# A nanobody on the helix and strands of a WGR domain protein

The surface this nanobody covers combines one side of a helix with the strands beside it, mixing hydrophobic side chains with a few charged ones. It belongs to a WGR domain-containing protein from Gammaproteobacteria, and the sequence shown may be just one domain.

Target: MLSTWTKIEPTRNCYRFYAISLADDLFNAYVVSCAWGRIGAKKFRRKVVVFNSLEEAMTKIKYEESLRLKHQYQPA

Starting nanobody: QVQLVESGGGLVQVGGSLRLSCVVSGSIDFTGSMGWYRQAPGKRREMVADISVSGFTFYAGSVKGRFTISRDNAKKTSYLQMNNVKPEDTGVYYCRLDPSPPYWGQGTQVTVSS

Every structure and every effect on binding here is computed rather than measured. Numbering runs sequentially along each chain, not by an antibody scheme.

The binder starts out leaning mostly on its CDR2 loop. Its Phe56 lies among target Met1, Ser3, Ile20, Ser21, Leu22, Met58 and Ile61, with its Val53 and Phe58 packing on either side. Binder Ser52 and Ser54 hydrogen-bond to target Glu65, while binder Asp50 and Asp98 form salt bridges with target Lys62.

All changes are made in the binder, and each variant is compared with the parent sequence, the best design up to that point.

## The flanks of CDR2

Q: Does asparagine in place of Phe58 disrupt the binder's association with the target?

A: No, predicted association is promoted, and this becomes the parent sequence. Phenylalanine packs against target Leu54, Glu55 and Met58; the smaller, polar asparagine keeps only Leu54 and Met58. Binder Asp98 also loses its salt bridge. An aromatic ring seems unnecessary here, though the contacts do not explain the gain.

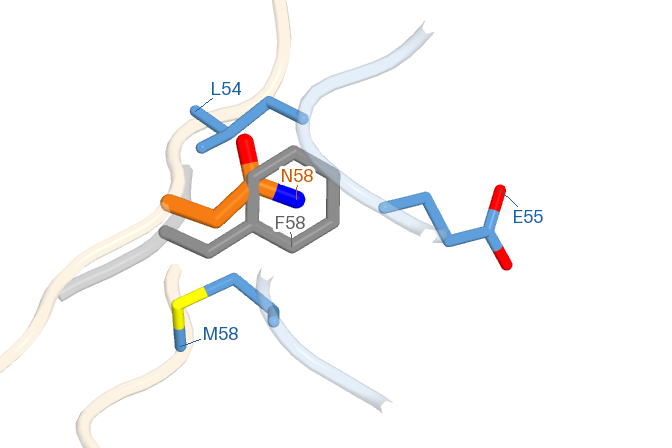
Asparagine in place of Phe58 beside target Leu54, Glu55 and Met58, with the old side chain gray, the new one orange and target residues blue. Throughout, dashed lines are the polar contacts of just the one model drawn; the discussion ignores those that don't recur across predictions.

Q: Would proline in place of Asp29, leucine in place of Val53 and serine in place of Pro101 count as affinity-maturing changes?

A: No, they sharply erode predicted affinity. The binder shifts, and position 53 loses its packing on target Trp5 and Leu69 and its backbone hydrogen bond to Glu65. Positions 29 and 101 make no steady contact before or after, but adding or removing proline may reshape their loops.

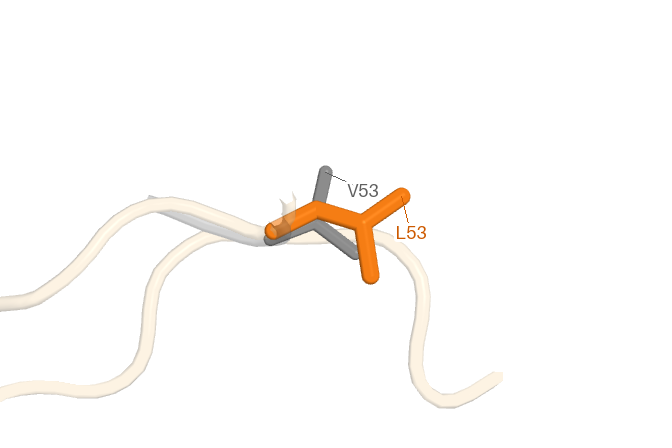
Leucine in place of Val53, with the old binder laid onto the new pose.

Q: Consider glycine in place of Ser33, leucine in place of Val53 and glycine in place of Pro99. Do they raise, lower or preserve binding?

A: They raise predicted binding, and all three are carried forward. This time Leu53 keeps valine's contacts, so leucine alone is unlikely to explain the previous loss. Gly33 only grazes target Lys62, where serine packed, and position 99 stays clear of the target.

Binder Asp98 regains its salt bridge to Lys62, although binder Arg96 brings a like charge nearby and binder Asn58 leaves target Met58. The glycines may give the loops room to settle, but no single change can take the credit.

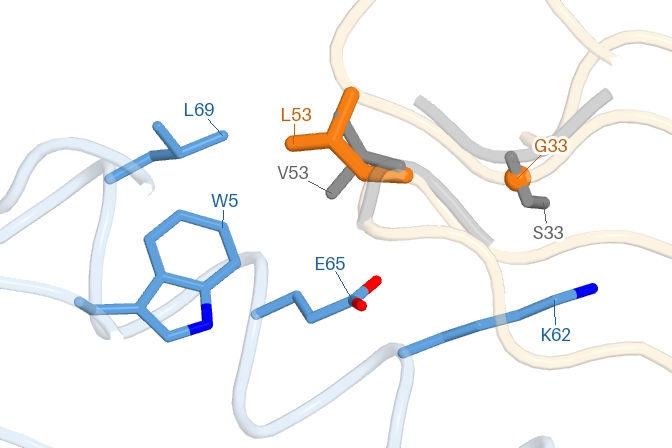
Leucine in place of Val53 and glycine in place of Ser33, with target Trp5, Lys62, Glu65 and Leu69.

## The polar centre

Q: Are valine in place of Thr31, serine in place of Asp50 and alanine in place of Ser54 likely to make the binder stickier?

A: No, it is predicted to be far less sticky, and it sits in a different pose. Position 31 leaves target Leu69, and position 50 trades its salt bridge with target Lys62 for contacts at Pro75 and Ala76. Alanine lacks the hydroxyl that bonded to target Ser3 and Glu65, though its backbone still reaches Glu65. Losing two polar anchors plausibly lets the binder wander.

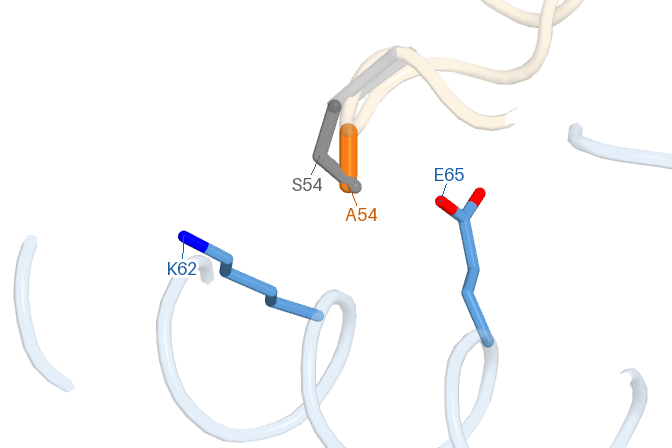
Alanine in place of Ser54 near target Lys62 and Glu65, with the old binder laid onto the new pose.

Q: Are glutamine in place of Asp50, glutamate in place of Ser54 and methionine in place of Phe56 tolerated without loss of affinity?

A: No, predicted affinity falls steeply, and no reliable pose emerges. Glutamine removes a charge that paired with target Lys62, glutamate would face the like charge of target Glu65, and flexible methionine replaces a well-surrounded ring. Any of these could contribute.

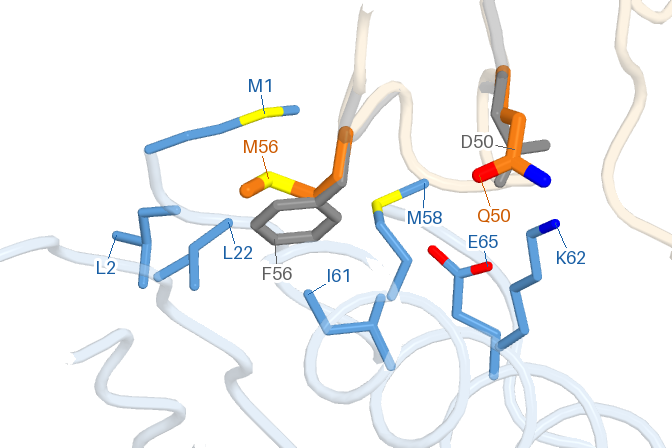
Methionine in place of Phe56 and glutamine in place of Asp50, laid onto the parent's pose near target Leu22, Met58, Ile61 and Lys62.

Q: Say we engineer asparagine in place of Thr31, asparagine in place of Ser52 and isoleucine in place of Phe56. Gain, loss or no real change?

A: A large predicted loss, with no dependable placement of the binder. The original residues pack on target Leu69, bond to Glu65 and cover the hydrophobic patch around Leu22, respectively. Asparagine may be too long for serine's bond, and isoleucine too small for the ring's job.

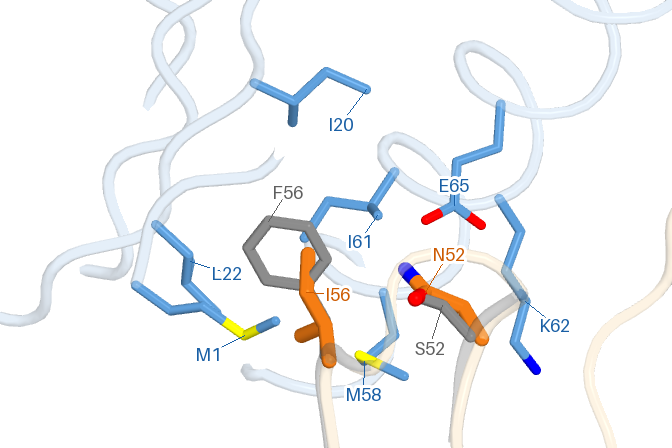
Isoleucine in place of Phe56 and asparagine in place of Ser52, laid onto the parent's pose near target Leu22, Ile61 and Glu65.

Q: Do alanine in place of Gly33, aspartate in place of Ser54 and proline in place of Gly55 disrupt association?

A: Yes, predicted association is severely disrupted, leaving the pose uncertain. Both glycines make only glancing contact, but proline may strain the CDR2 backbone. Aspartate would also confront target Glu65 with a negative charge where serine offered a hydrogen bond.

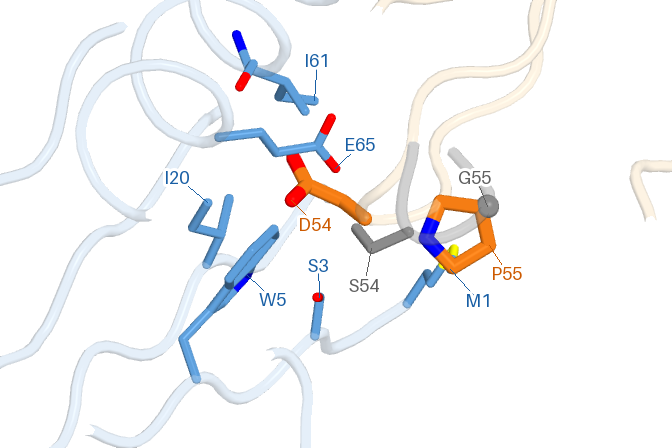
Aspartate in place of Ser54 and proline in place of Gly55, laid onto the parent's pose near target Met1, Ser3, Trp5 and Glu65.

## The loops along the helix

Q: Would isoleucine in place of Thr31, tyrosine in place of Leu53 and isoleucine in place of Thr57 be considered affinity-maturing?

A: Yes, they mature predicted affinity, giving a new parent sequence. Tyrosine keeps leucine's contacts and extends to target Pro75; flat rings often pack well against proline. Ile31 eases away from target Leu69, while binder Phe30 now rests on Ser66, Leu69 and Lys70. Position 57 still just brushes the target. The broader packing may explain the gain, which belongs to the three changes together.

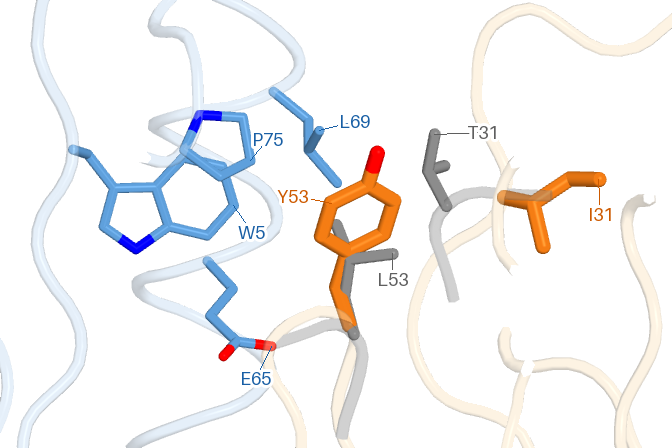
Tyrosine in place of Leu53 and isoleucine in place of Thr31, with target Trp5, Glu65, Leu69 and Pro75.

Q: Consider threonine in place of Ser52, threonine in place of Ser54 and phenylalanine in place of Asp98. Do they raise, lower or preserve binding?

A: They lower predicted binding greatly. Both threonines keep the hydrogen bonds and add packing, while Phe98 touches target Lys62 but cannot form a salt bridge. Binder Tyr53 slips off target Pro75, and binder Phe56 trades target Ile20 for Leu2. Crowding by the extra methyl groups or the missing charge could be responsible.

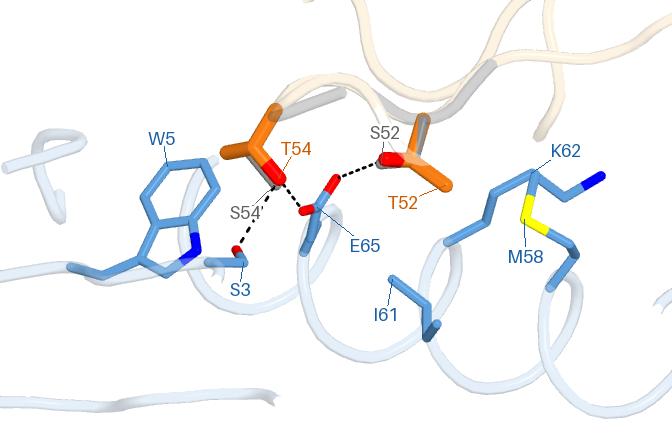
Threonines in place of Ser52 and Ser54, with target Ser3, Trp5, Met58, Ile61, Lys62 and Glu65.

Q: Are leucine in place of Phe30, glutamate in place of Gly32 and glutamine in place of Asp98 likely to make the binder stickier?

A: No, it is expected to be much less sticky, and no convincing pose is found. Glutamine gives up the charge facing target Lys62, leucine shrinks the side chain lying on the helix, and glutamate adds bulk and charge near target Leu69. Their effects cannot be separated.

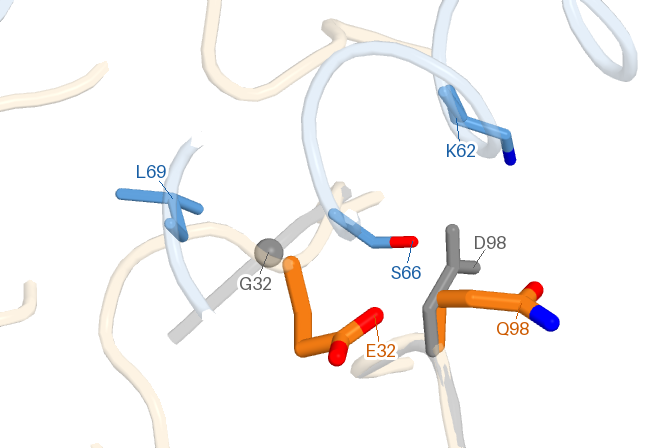
Glutamine in place of Asp98 and glutamate in place of Gly32, laid onto the parent's pose near target Lys62, Ser66 and Leu69.

Q: Is isoleucine in place of Ser52 tolerated without loss of affinity?

A: No, this one change costs a great deal of predicted affinity and leaves no trustworthy pose. Isoleucine cannot replace serine's hydrogen bond to target Glu65, and it adds branched bulk. The site appears to need a small polar side chain.

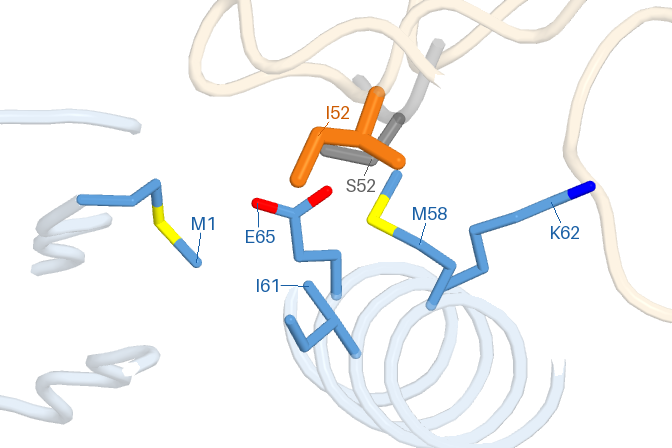
Isoleucine in place of Ser52, with target Met58, Ile61, Lys62 and Glu65.

Q: Say we engineer isoleucine in place of Phe30. Gain, loss or no real change?

A: No real change is predicted, so the parent sequence keeps phenylalanine. Isoleucine loses target Ser66 but still packs on Leu69 and Lys70. A smaller hydrophobic side chain apparently suffices here.

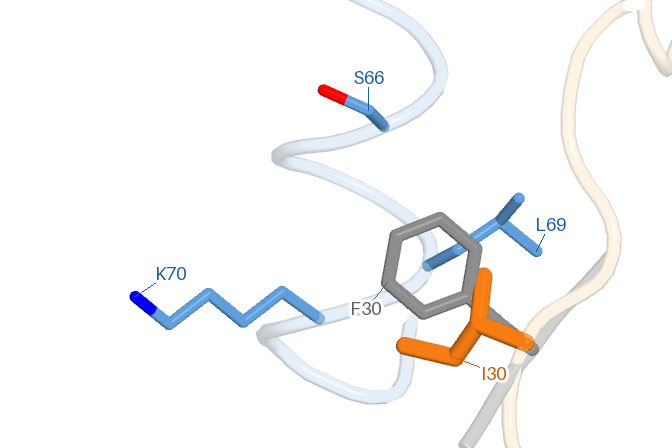
Isoleucine in place of Phe30, with target Ser66, Leu69 and Lys70.

## The hydrophobic patch

Q: Do asparagine in place of Ser52, leucine in place of Tyr53 and tyrosine in place of Asn58 disrupt association?

A: Yes, predicted association is badly disrupted, and the pose shifts. Tyr58 moves from target Leu54 onto Leu22, Met58 and Ile61, the patch binder Phe56 covers in the parent sequence. Leu53 retains only target Pro75. Asn52 bonds to target Ser3 and Glu65, but binder Ser54 loses Ser3. The larger residues at 52 and 58 may push the loop out of register.

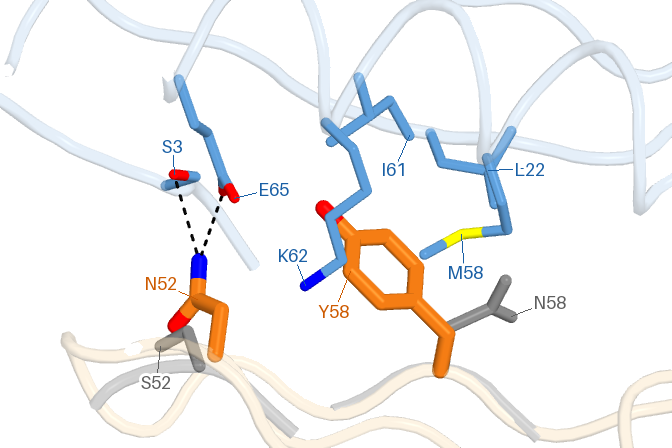
Tyrosine in place of Asn58 and asparagine in place of Ser52, with the old binder laid onto the new pose near target Ser3, Leu22, Met58 and Glu65.

Q: Would valine in place of Tyr53, leucine in place of Phe56 and glutamate in place of Ile57 count as affinity-maturing?

A: No, they erode predicted affinity heavily. Valine loses target Leu69 and Pro75, leucine reaches only Met1, Leu22 and Met58, and glutamate scarcely meets the target. Binder Ser52 and Ser54 lose hydrogen bonds too, suggesting that the packing helps hold them in position.

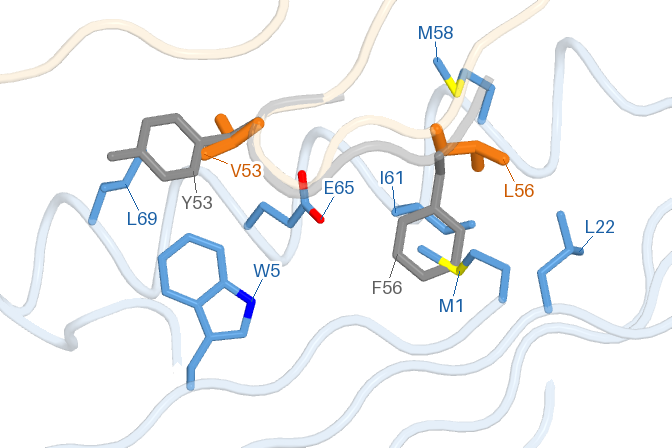
Leucine in place of Phe56 and valine in place of Tyr53, with target Met1, Trp5, Leu22, Met58 and Leu69.

Q: Consider leucine in place of Phe56 alone. Does it raise, lower or preserve binding?

A: It lowers predicted binding sharply. Leucine keeps target Met1, Leu22, Met58 and Ile61 but misses Ser3, Ile20 and Ser21 on the strands. Being hydrophobic seems insufficient: the ring's length and flat shape probably let it span helix and strands together.

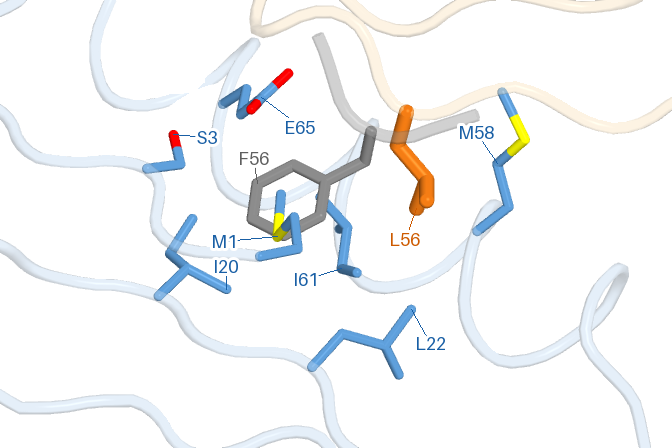
Leucine in place of Phe56, with target Met1, Ser3, Ile20, Leu22, Met58 and Ile61.

## Around target Lys62 and Glu65

Q: Are alanine in place of Ser54, tyrosine in place of Ile57 and serine in place of Asp98 likely to make the binder stickier?

A: No, it is predicted to be far less sticky, without a well-defined pose. Alanine removes the hydroxyl serving target Ser3 and Glu65, and serine removes a charge paired with target Lys62. These seem likelier causes than tyrosine at the peripheral position 57.

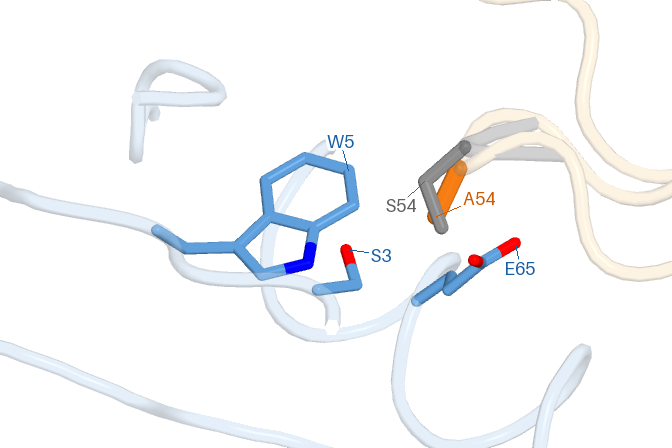
Alanine in place of Ser54, laid onto the parent's pose near target Ser3, Trp5 and Glu65.

Q: Are tyrosine in place of Asp50, threonine in place of Ser54 and leucine in place of Ile57 tolerated without loss of affinity?

A: No, much predicted affinity is lost, and the binder cannot be placed reliably. Threonine at 54 kept its bonds in an earlier variant, and position 57 hardly touches the target. Suspicion falls on tyrosine, which replaces the salt bridge to target Lys62 with a bulky neutral ring.

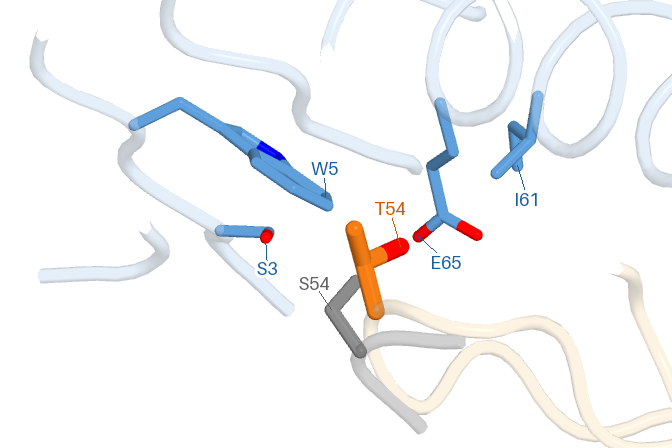
Threonine in place of Ser54, laid onto the parent's pose near target Ser3, Trp5, Ile61 and Glu65.

Q: Say we engineer histidine in place of Ser52, isoleucine in place of Phe56 and methionine in place of Asn58. Gain, loss or no real change?

A: A large predicted loss, with a shifted pose. Histidine still bonds to target Glu65, but isoleucine touches only target Met1, Leu54 and Met58, and methionine moves onto target Glu55 and Met58. Binder Phe30 leaves the helix for target Trp5 and Pro75. Keeping the Glu65 bond does not appear to be enough.

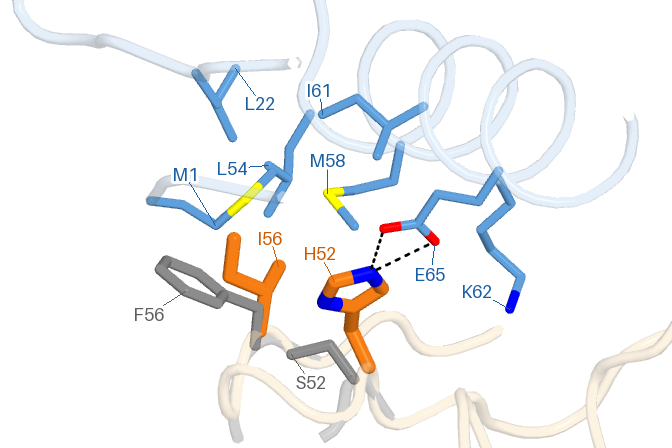
Isoleucine in place of Phe56 and histidine in place of Ser52, with the old binder laid onto the new pose near target Met1, Leu54, Met58 and Glu65.

Q: Does tryptophan in place of Asp50 disrupt association?

A: Yes, predicted association is strongly disrupted, and no credible pose remains. Aspartate packs on target Met58 and pairs with Lys62, whereas tryptophan is uncharged and much larger. Since smaller neutral residues here also accompanied losses, the charge probably matters, and bulk may add to the damage.

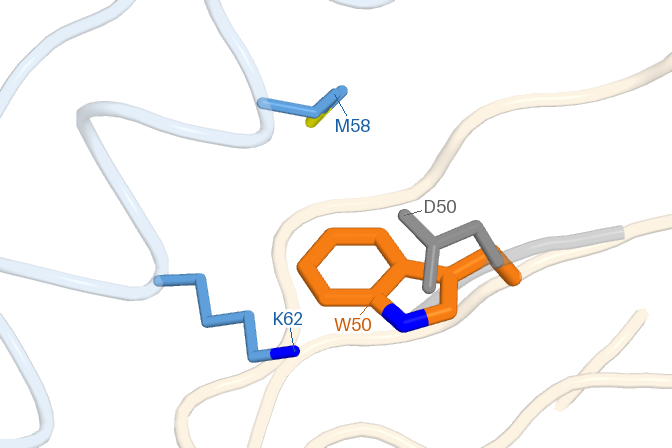
Tryptophan in place of Asp50, with target Met58 and Lys62.

## What this target wants

The best design is the parent sequence that gained Tyr53. It carries Ile31, Gly33, Tyr53, Ile57, Asn58 and Gly99, has a confidently modelled interface, and is predicted to bind far better than the start.

Final nanobody: QVQLVESGGGLVQVGGSLRLSCVVSGSIDFIGGMGWYRQAPGKRREMVADISYSGFINYAGSVKGRFTISRDNAKKTSYLQMNNVKPEDTGVYYCRLDGSPPYWGQGTQVTVSS

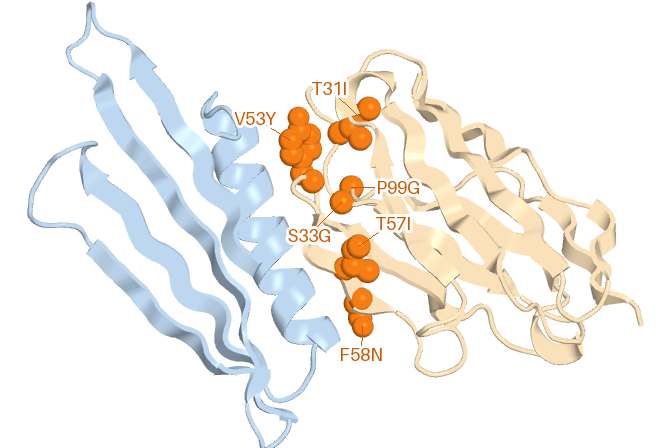
The final complex, with the target pale blue, the binder pale orange and side chains that differ from the start as orange spheres.

The predictions favor an interface carried by CDR2, with phenylalanine at binder position 56 spanning strands and helix, serine at 52 bonding to target Glu65, and aspartate at 50 pairing with target Lys62. Single changes support each of these. Serine at 54 and aspartate at 98 also look worth keeping, although they were only replaced alongside other changes, and one predicted gain came despite losing the Asp98 salt bridge.

At the edges, the predictions favor asparagine over phenylalanine at binder position 58 and accept either phenylalanine or isoleucine at 30. Tyrosine at 53, covering target Trp5, Leu69 and Pro75, and glycines at 33 and 99 are favored as parts of combinations.

They argue against bulk at binder positions 50 and 52, an aliphatic substitute for Phe56 and, less directly, a negative charge at 54 facing target Glu65. Extra contacts are not expected to make up for disturbing this core.